Student: The target is 5-hydroxyisourate hydrolase from Candidatus Pelagibacterales: MSNGYLTTHVLDIYNGTPGKGIKGEIYIIENNKKNKIKEFNLNNEGRSESPILNKEEFRIGKYELVFYCGEYFKKFTNIKEPFFIDDVIIRFGINDTDQHYHVPLLVSPWSYSTYRGS

The starting antibody Fv is: VH: QVQLVQSGAEVRKPGASVTVSCKTSGYSFDEAFIVWVRQAPGQGLEWMGVIIVVVDQTYFAQKFKGRVTLTRDTSTSTVFMELSSLRSDDTAIYYCAREEWLRISSGEVLVPKFWGQGTLVTVSS VL: DIVMTQSPLSLPVTPGEAASISCRSSQSRVNPFGYSRLDWYLQKPGQSPQLLIYLASNRATGVPHRFSGSGSGTEFTLKISRVEAEDVGVYYCMQAGLYSTFGQGTKVEIK

This is the structural model for those sequences.
């Protein structure tokens, strides 16, 4: 059983607010194939209510987070579609099952940034 | 407690550049959004730009694009504002401010809350 | 750029009287969340700006209840129900976001 876990935090830097209600998915990448692990929704603070991955789900491997920002921007901006930054896909690796991995997303319709947070 | 301490007053000639530093304490520097605002003598506040420290990403008011550079040094928890090609109308007090997440009924929003003491930059021949 | 226009620019008051400052935005400030990204600041003489009101109507921590903000869309108002001597200074509205813009300021002073 792993002691580490995976979390995220999405900030809508265009509006200066959390990414409230953004839908997301997480996949594991095995043999060049993506297999969906689960879906999640971000709460009022732009976070998942529980870790995206923990316990048996949290294993060494390559992963892909998908954030459905396009439908969010359609609801929460007056910008004409299609958005320059639409849905956001982040591929990353976990190589230590005893660590907390935090994958934040700073997103606007014109740019995004991600990094390993804490 | 969040504190922002700015570098001291500067005097420059037209055409030169100036750098103002803003040292932060209290919270993790990497999480900071640092806004820069200036105020010419007898005038109002003018928003210049912002740096998102963790990703070193900057956004500027159109008036200042091409002349303002914002950088950070994580080892000293310091943000730097450089203004180039100075003109006499750049004479002003320059403030840094840290944005903070403040609660509302449906979540939170990001708002400039903690301000540095200001740095007078004088541009004269 | 969004232009923020304040009125009046100068507001002499007698202590104990109410004061009202308006701020008009060149573009609507209601976002799809249903709230307005408009903040109010006070700059007391010789001091840095301090936050009073955020999101049009929310008082910042430690701000006296005599300060209230209202409005949405393009029209916003800051009211001081009973002005005190410590309230003198310049009041600024600011439209907030990734890119922000201040109004011209309203100087409140004791007459």
């Amino acid at each position: 059983m792993s002691n580490g876990y995976l979390t995220t935090h999405v900030l809508d830097i265009y509006n200066g607010t959390p990414g409230k209600g953004i839908k997301g998915e997480i996949y594991i990448i095995e043999n060049n194939k993506k297999n969906k692990i689960k879906e999640f929704n971000l709460n009022n603070e732009g976070r998942s209510e529980s870790p995206i991955l923990n316990k048996e789900e949290f294993r060494i491997g390559k992963y892909e987070l998908v954030f459905y920002c396009g439908e969010y921007f359609k609801k929460f901006t007056n910008i004409k579609e299609p958005f320059f930054i639409d849905d956001v896909i982040i591929r990353f690796g976990i190589n230590d099952t005893d660590q907390h991995y935090h994958v934040p997303l700073l997103v606007s319709p014109w740019s995004y940034s991600t990094y390993r947070g804490s | 407690q969040v504190q922002l301490v700015q570098s001291g007053a500067e005097v420059r000639k037209p055409g030169a550049s100036v750098t103002v530093s803003c040292k932060t304490s209290g919270y993790s520097f990497d999480e900071a959004f640092i806004v820069w605002v200036r105020q010419a003598p007898g005038q109002g506040l003018e928003w210049m730009g912002v740096i998102i420290v963790v990703v070193d990403q900057t956004y500027f008011a159109q008036k200042f694009k091409g002349r303002v550079t914002l950088t950070r040094d994580t080892s000293t928890s310091t943000v730097f504002m450089e203004l180039s090609s100075l003109r006499s109308d750049d004479t002003a007090i320059y403030y840094c401010a840290r944005e903070e997440w403040l609660r509302i009924s449906s979540g939170e929003v990001l708002v400039p809350k903690f301000w540095g003491q200001g740095t007078l930059v004088t541009v004269s021949s | 750029d969004i232009v923020m226009t304040q009125s009046p620019l100068s507001l002499p008051v007698t202590p104990g009287e109410a004061a009202s400052i308006s701020c008009r935005s060149s573009q609507s400030r209601v976002n799809p969340f249903g709230y307005s990204r408009l903040d109010w600041y006070l700059q007391k003489p010789g001091q840095s700006p301090q936050l009073l009101i955020y999101l049009a109507s929310n008082r910042a921590t430690g701000v006296p209840h005599r300060f209230s903000g209202s409005g949405s869309g393009t029209e916003f108002t800051l009211k001081i129900s009973r002005v005190e001597a410590e309230d003198v200074g310049v009041y600024y509205c600011m439209q907030a976001g990734l890119y922000s813009t201040f109004g011209q300021g309203t100087k409140v002073e004791i007459k």

Tutor: All structures and binding changes here are computed predictions, not measurements.

Student: Numbering each chain sequentially, would heavy-chain V54L with light-chain P32L disrupt binding to the target?

Tutor: Yes, predicted binding suffers. V54 rests against target Y115, and P32 against target K75 and F76. This candidate cannot be placed reliably, so its new contacts are unknown and either swap could be responsible.

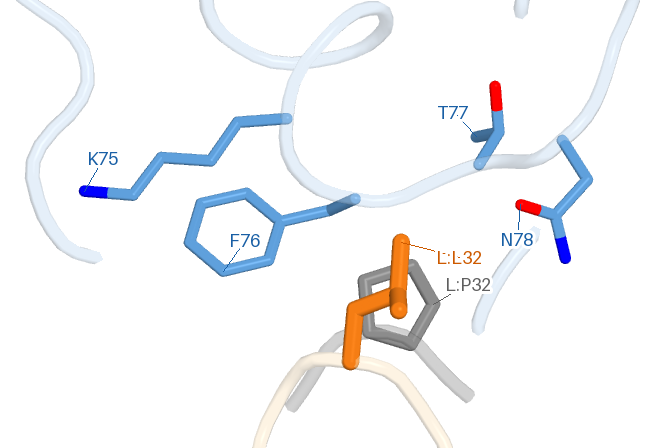
Light-chain P32L near target K75 and F76, with the old side chain gray, the new one orange and target residues blue. Each close-up shows one of several predicted models, with close polar atoms joined by dashes; a bond that most other predictions lack is treated as absent in the text.

Student: Is binding diminished in the heavy-chain V55K variant?

Tutor: Yes, it is predicted to be. V55 nestles among target L106, S113 and Y115, and with lysine no dependable arrangement emerges. A long, charged side chain probably suits that largely nonpolar patch poorly.

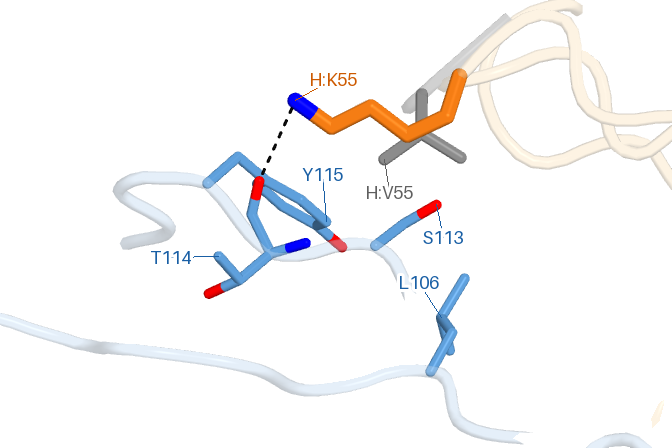
Heavy-chain V55K beside target L106, S113 and Y115.

Student: Do heavy-chain Y59R and G107R strengthen or weaken the complex?

Tutor: They weaken the modelled complex. Y59 lies against target I13 and hydrogen-bonds to target S111, while G107 only grazes target N44. Where the arginines sit is uncertain. Losing tyrosine's ring and hydroxyl could hurt, as could crowding the glycine's loop.

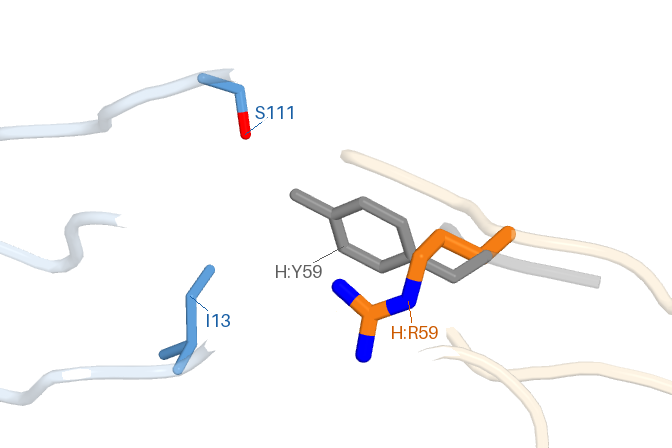
Heavy-chain Y59R with target I13 and S111.

Student: Would heavy-chain Q57F with L110I disrupt binding?

Tutor: Yes, computed binding drops. Q57 just brushes target S113, whereas L110 presses against target G16 and shares a backbone hydrogen bond with it. Isoleucine branches nearer the backbone and might disturb that bond, but the new geometry is unresolved, and the phenylalanine may contribute.

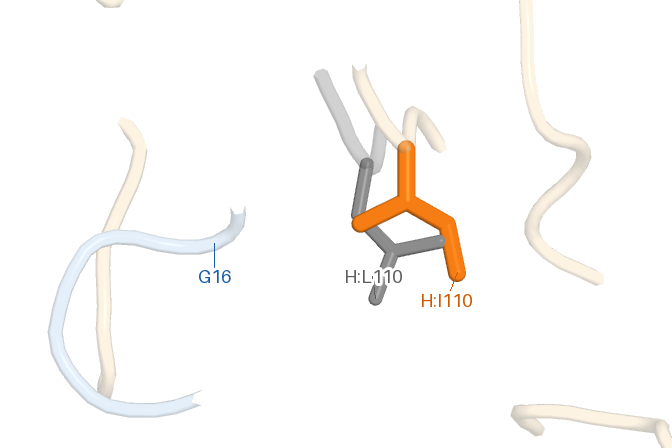
Heavy-chain L110I next to target G16.

Student: Is binding diminished with heavy-chain S106G?

Tutor: No, predicted binding is enhanced, and this becomes the running best. Serine, in CDR-H3, only skims target K20 and N44, while glycine's backbone hydrogen-bonds to N44. Glycine's flexibility may let the loop reach that partner. Light-chain R29, V30 and N31 also gain contact with target Y14, F76 and N15 respectively, though light-chain F33 leaves target F76.

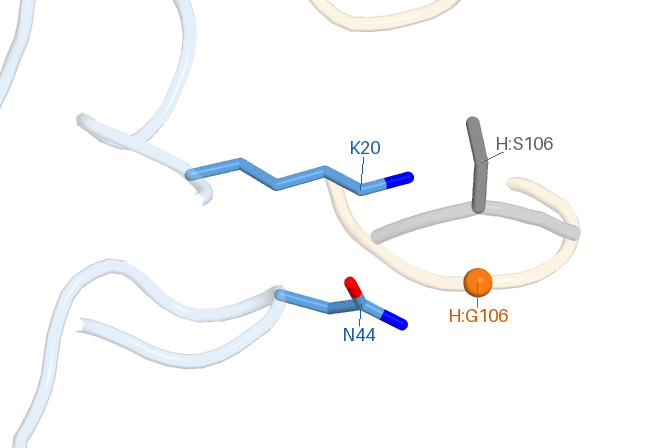
Heavy-chain S106G near target K20 and N44.

Student: Do heavy-chain F33Q and G106S strengthen or weaken that complex?

Tutor: They weaken it greatly in the prediction, leaving no trustworthy structure. One swap removes the aromatic ring lying against target I13, and the other undoes the glycine that bonds to target N44. Serine has already fared worse there, and polar glutamine plausibly adds to the cost.

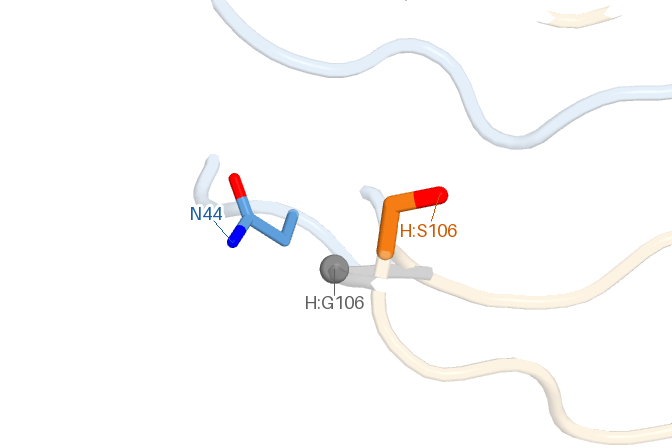
Heavy-chain G106S beside target N44.

Student: Would heavy-chain I52W with light-chain P32W disrupt binding?

Tutor: Yes, predicted binding is severely disrupted. In the running best, I52 touches target I13, and P32 sits against target T17, Y72 and F76. Tryptophan may be too bulky for either site, but the candidate's placement is too uncertain to tell.

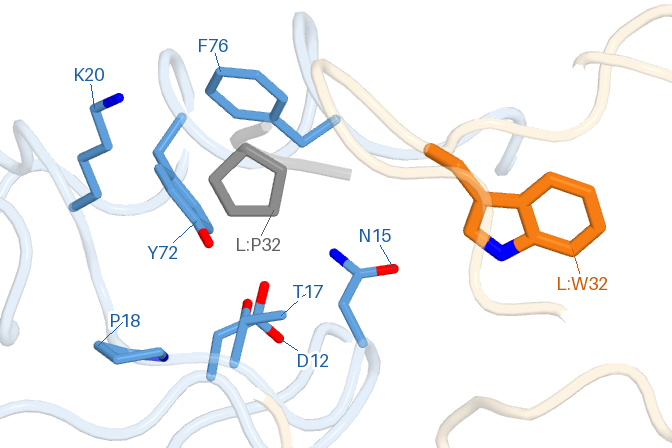
Light-chain P32W, laid onto the earlier design's pose, near target T17, Y72 and F76.

Student: Is binding diminished with light-chain R29I and L98F?

Tutor: Yes, it is expected to diminish. R29 leans on target Y14, and L98 meets target I13 and Y14 through both packing and backbone hydrogen bonds. The replacements have no reliable contacts to compare, though either change of shape could upset the fit around Y14.

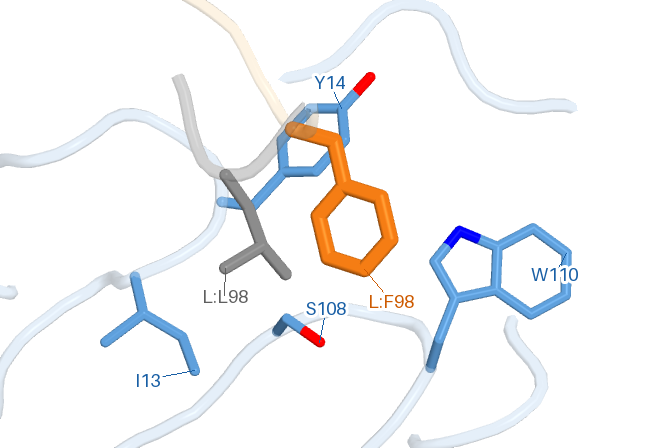
Light-chain L98F with target I13, Y14 and W110.

Student: Do heavy-chain E108S and light-chain S28T strengthen or weaken the complex?

Tutor: They strengthen the modelled complex, and both join the running best. E108 lies against target P18, whereas serine only brushes target G16, T17 and P18. T28 keeps the backbone hydrogen bond to target N78, and light-chain N31 loses contact with target N15. These contacts don't explain the gain. E108 is near target E45 in the starting design, so relieved charge repulsion is possible, but neither swap is tested alone.

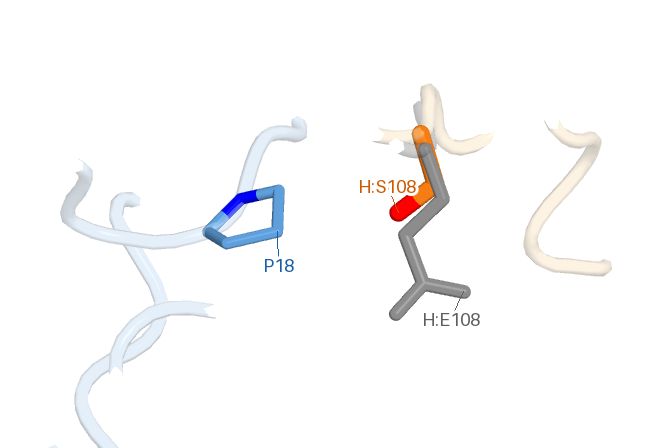
Heavy-chain E108S next to target P18.

Student: Would heavy-chain Q57H with L110V disrupt binding?

Tutor: Yes, computed binding falls sharply, with no credible placement. Q57 hardly reaches target S113, while L110 holds the backbone pairing with target G16. Valine, like isoleucine, branches near the backbone, but both candidates also change Q57, so the cause stays open.

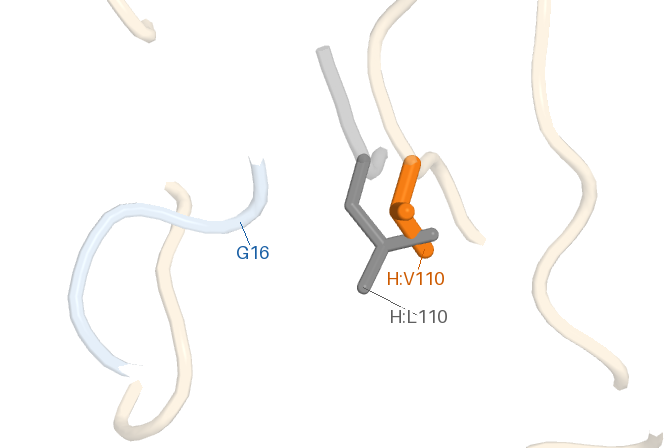
Heavy-chain L110V beside target G16.

Student: Is binding diminished with heavy-chain L110F and light-chain R29T?

Tutor: Yes, greatly, by the prediction. R29 now only grazes target Y14 and N78, so suspicion falls on replacing the leucine against target G16. That spot may need leucine's particular shape, though an unresolved double swap cannot establish it.

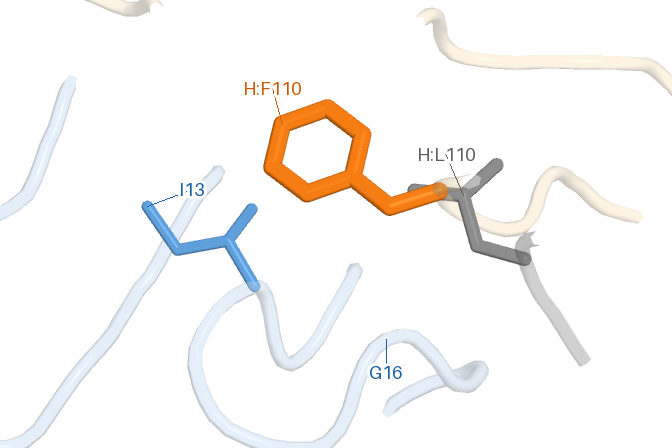
Heavy-chain L110F near target I13 and G16.

Student: Do heavy-chain Y59T and light-chain P32D strengthen or weaken the complex?

Tutor: They are predicted to weaken it badly, and the new contacts are unclear. Threonine is probably too short to reproduce Y59's packing against target I13 and S111 and its hydrogen bond to S111. Aspartate brings a charge where P32 meets target N15 and F76. Either could be costly.

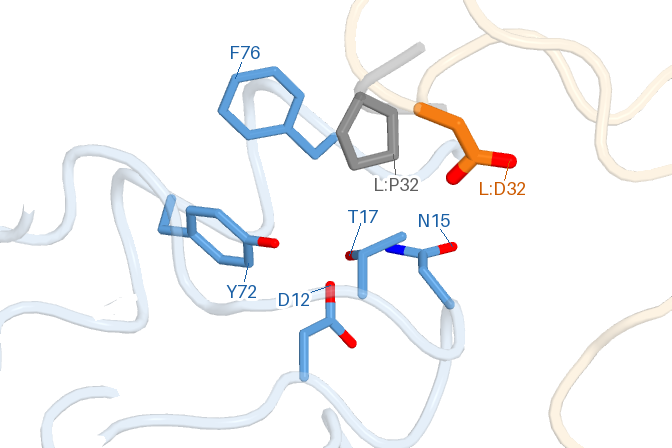
Light-chain P32D among target D12, N15, Y72 and F76.

Student: Would heavy-chain F33E disrupt binding?

Tutor: Yes, predicted binding is far weaker. Phenylalanine rests on target I13, while glutamate makes no lasting target contact. Light-chain P32 picks up target K20, which doesn't compensate. This single swap suggests that I13 needs a nonpolar partner here.

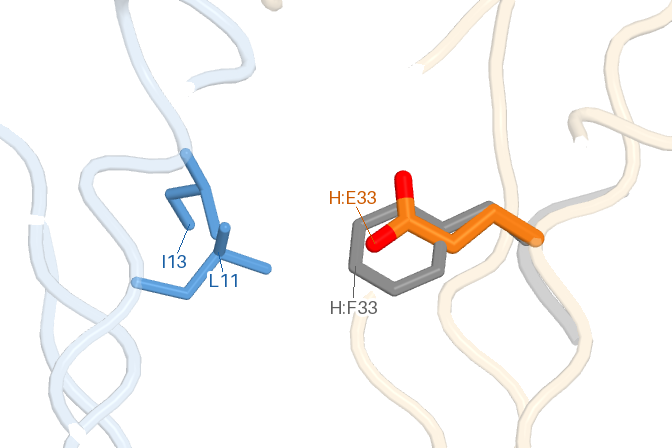
Heavy-chain F33E with target L11 and I13.

Student: Is binding diminished in the light-chain P32I variant?

Tutor: Yes, modelled binding declines. Proline touches target N15 and F76, and isoleucine touches target K20, Y72 and F76. Since packing persists, contacts alone don't explain the decline. Proline's ring may hold CDR-L1 in a useful shape.

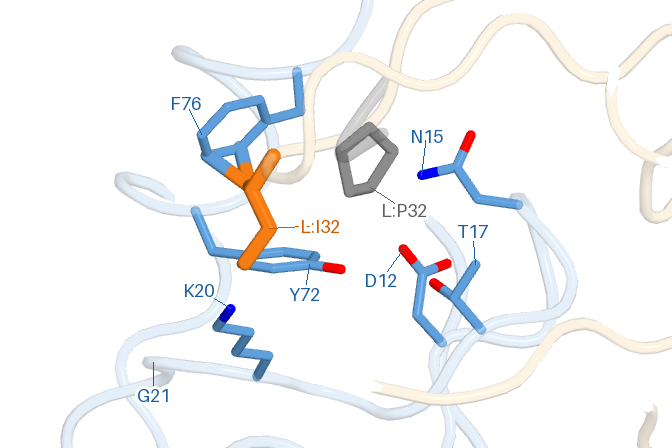
Light-chain P32I near target N15, K20, Y72 and F76.

Student: Do heavy-chain V54I and light-chain N58L strengthen or weaken the complex?

Tutor: They strengthen the predicted complex greatly, and both enter the running best. I54 keeps valine's contact with target Y115, and light-chain position 58 has no stable target contact before or after. Light-chain R37 trades its hydrogen bond to the backbone of target N15 for one to the backbone of target Y14 and another to N15 itself. Light-chain Y99 gains target W110, while light-chain L98 stops packing against target I13.

Isoleucine adds nonpolar surface while keeping valine's branching, which the earlier leucine lacks. That might help, or N58L might act indirectly; their effects can't be separated.

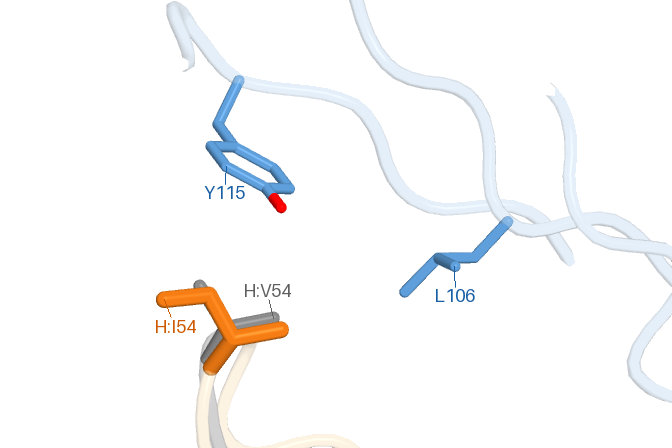
Heavy-chain V54I beside target L106 and Y115.

Student: Which design is best overall?

Tutor: The one carrying heavy-chain V54I, S106G and E108S with light-chain S28T and N58L, predicted to bind far better than the start and with a confidently modelled interface: VH: QVQLVQSGAEVRKPGASVTVSCKTSGYSFDEAFIVWVRQAPGQGLEWMGVIIVIVDQTYFAQKFKGRVTLTRDTSTSTVFMELSSLRSDDTAIYYCAREEWLRISGGSVLVPKFWGQGTLVTVSS VL: DIVMTQSPLSLPVTPGEAASISCRSSQTRVNPFGYSRLDWYLQKPGQSPQLLIYLASLRATGVPHRFSGSGSGTEFTLKISRVEAEDVGVYYCMQAGLYSTFGQGTKVEIK

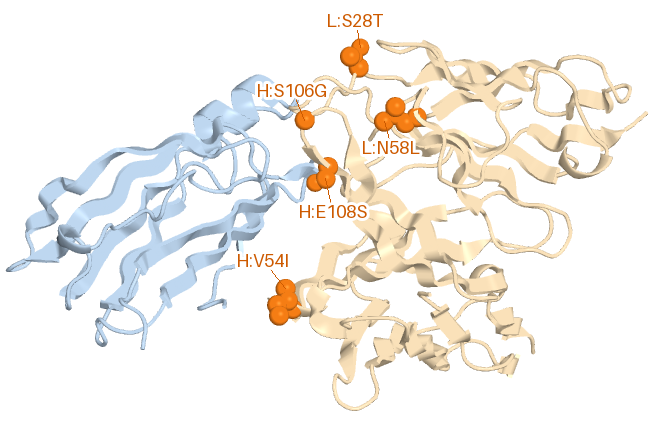
The whole final complex, with the target pale blue, the binder pale orange and side chains that differ from the start as orange spheres.

Student: What does this target want from a binder?

Tutor: The predictions favor nonpolar cover for target I13, from heavy-chain F33, I52 and Y59, with the tyrosine also hydrogen-bonding to target S111. They favor branched hydrophobic residues, heavy-chain I54 and V55, at the target's L106 and Y115 patch. In CDR-H3, W101 spreads over target L11 and G16 to P18, L110 pairs with the backbone of target G16, and glycine at 106 reaches target N44.

On the light chain, they favor proline at 32 against target N15, Y72 and F76. R29, R37 and the L98 backbone supply hydrogen bonds around target Y14, and Y99 offers a ring to target W110.

Single swaps argue against glutamate at heavy-chain 33, lysine at heavy-chain 55 and isoleucine at light-chain 32. Paired swaps suggest, less firmly, avoiding changes to heavy-chain I52, Y59 and L110 or light-chain R29 and L98.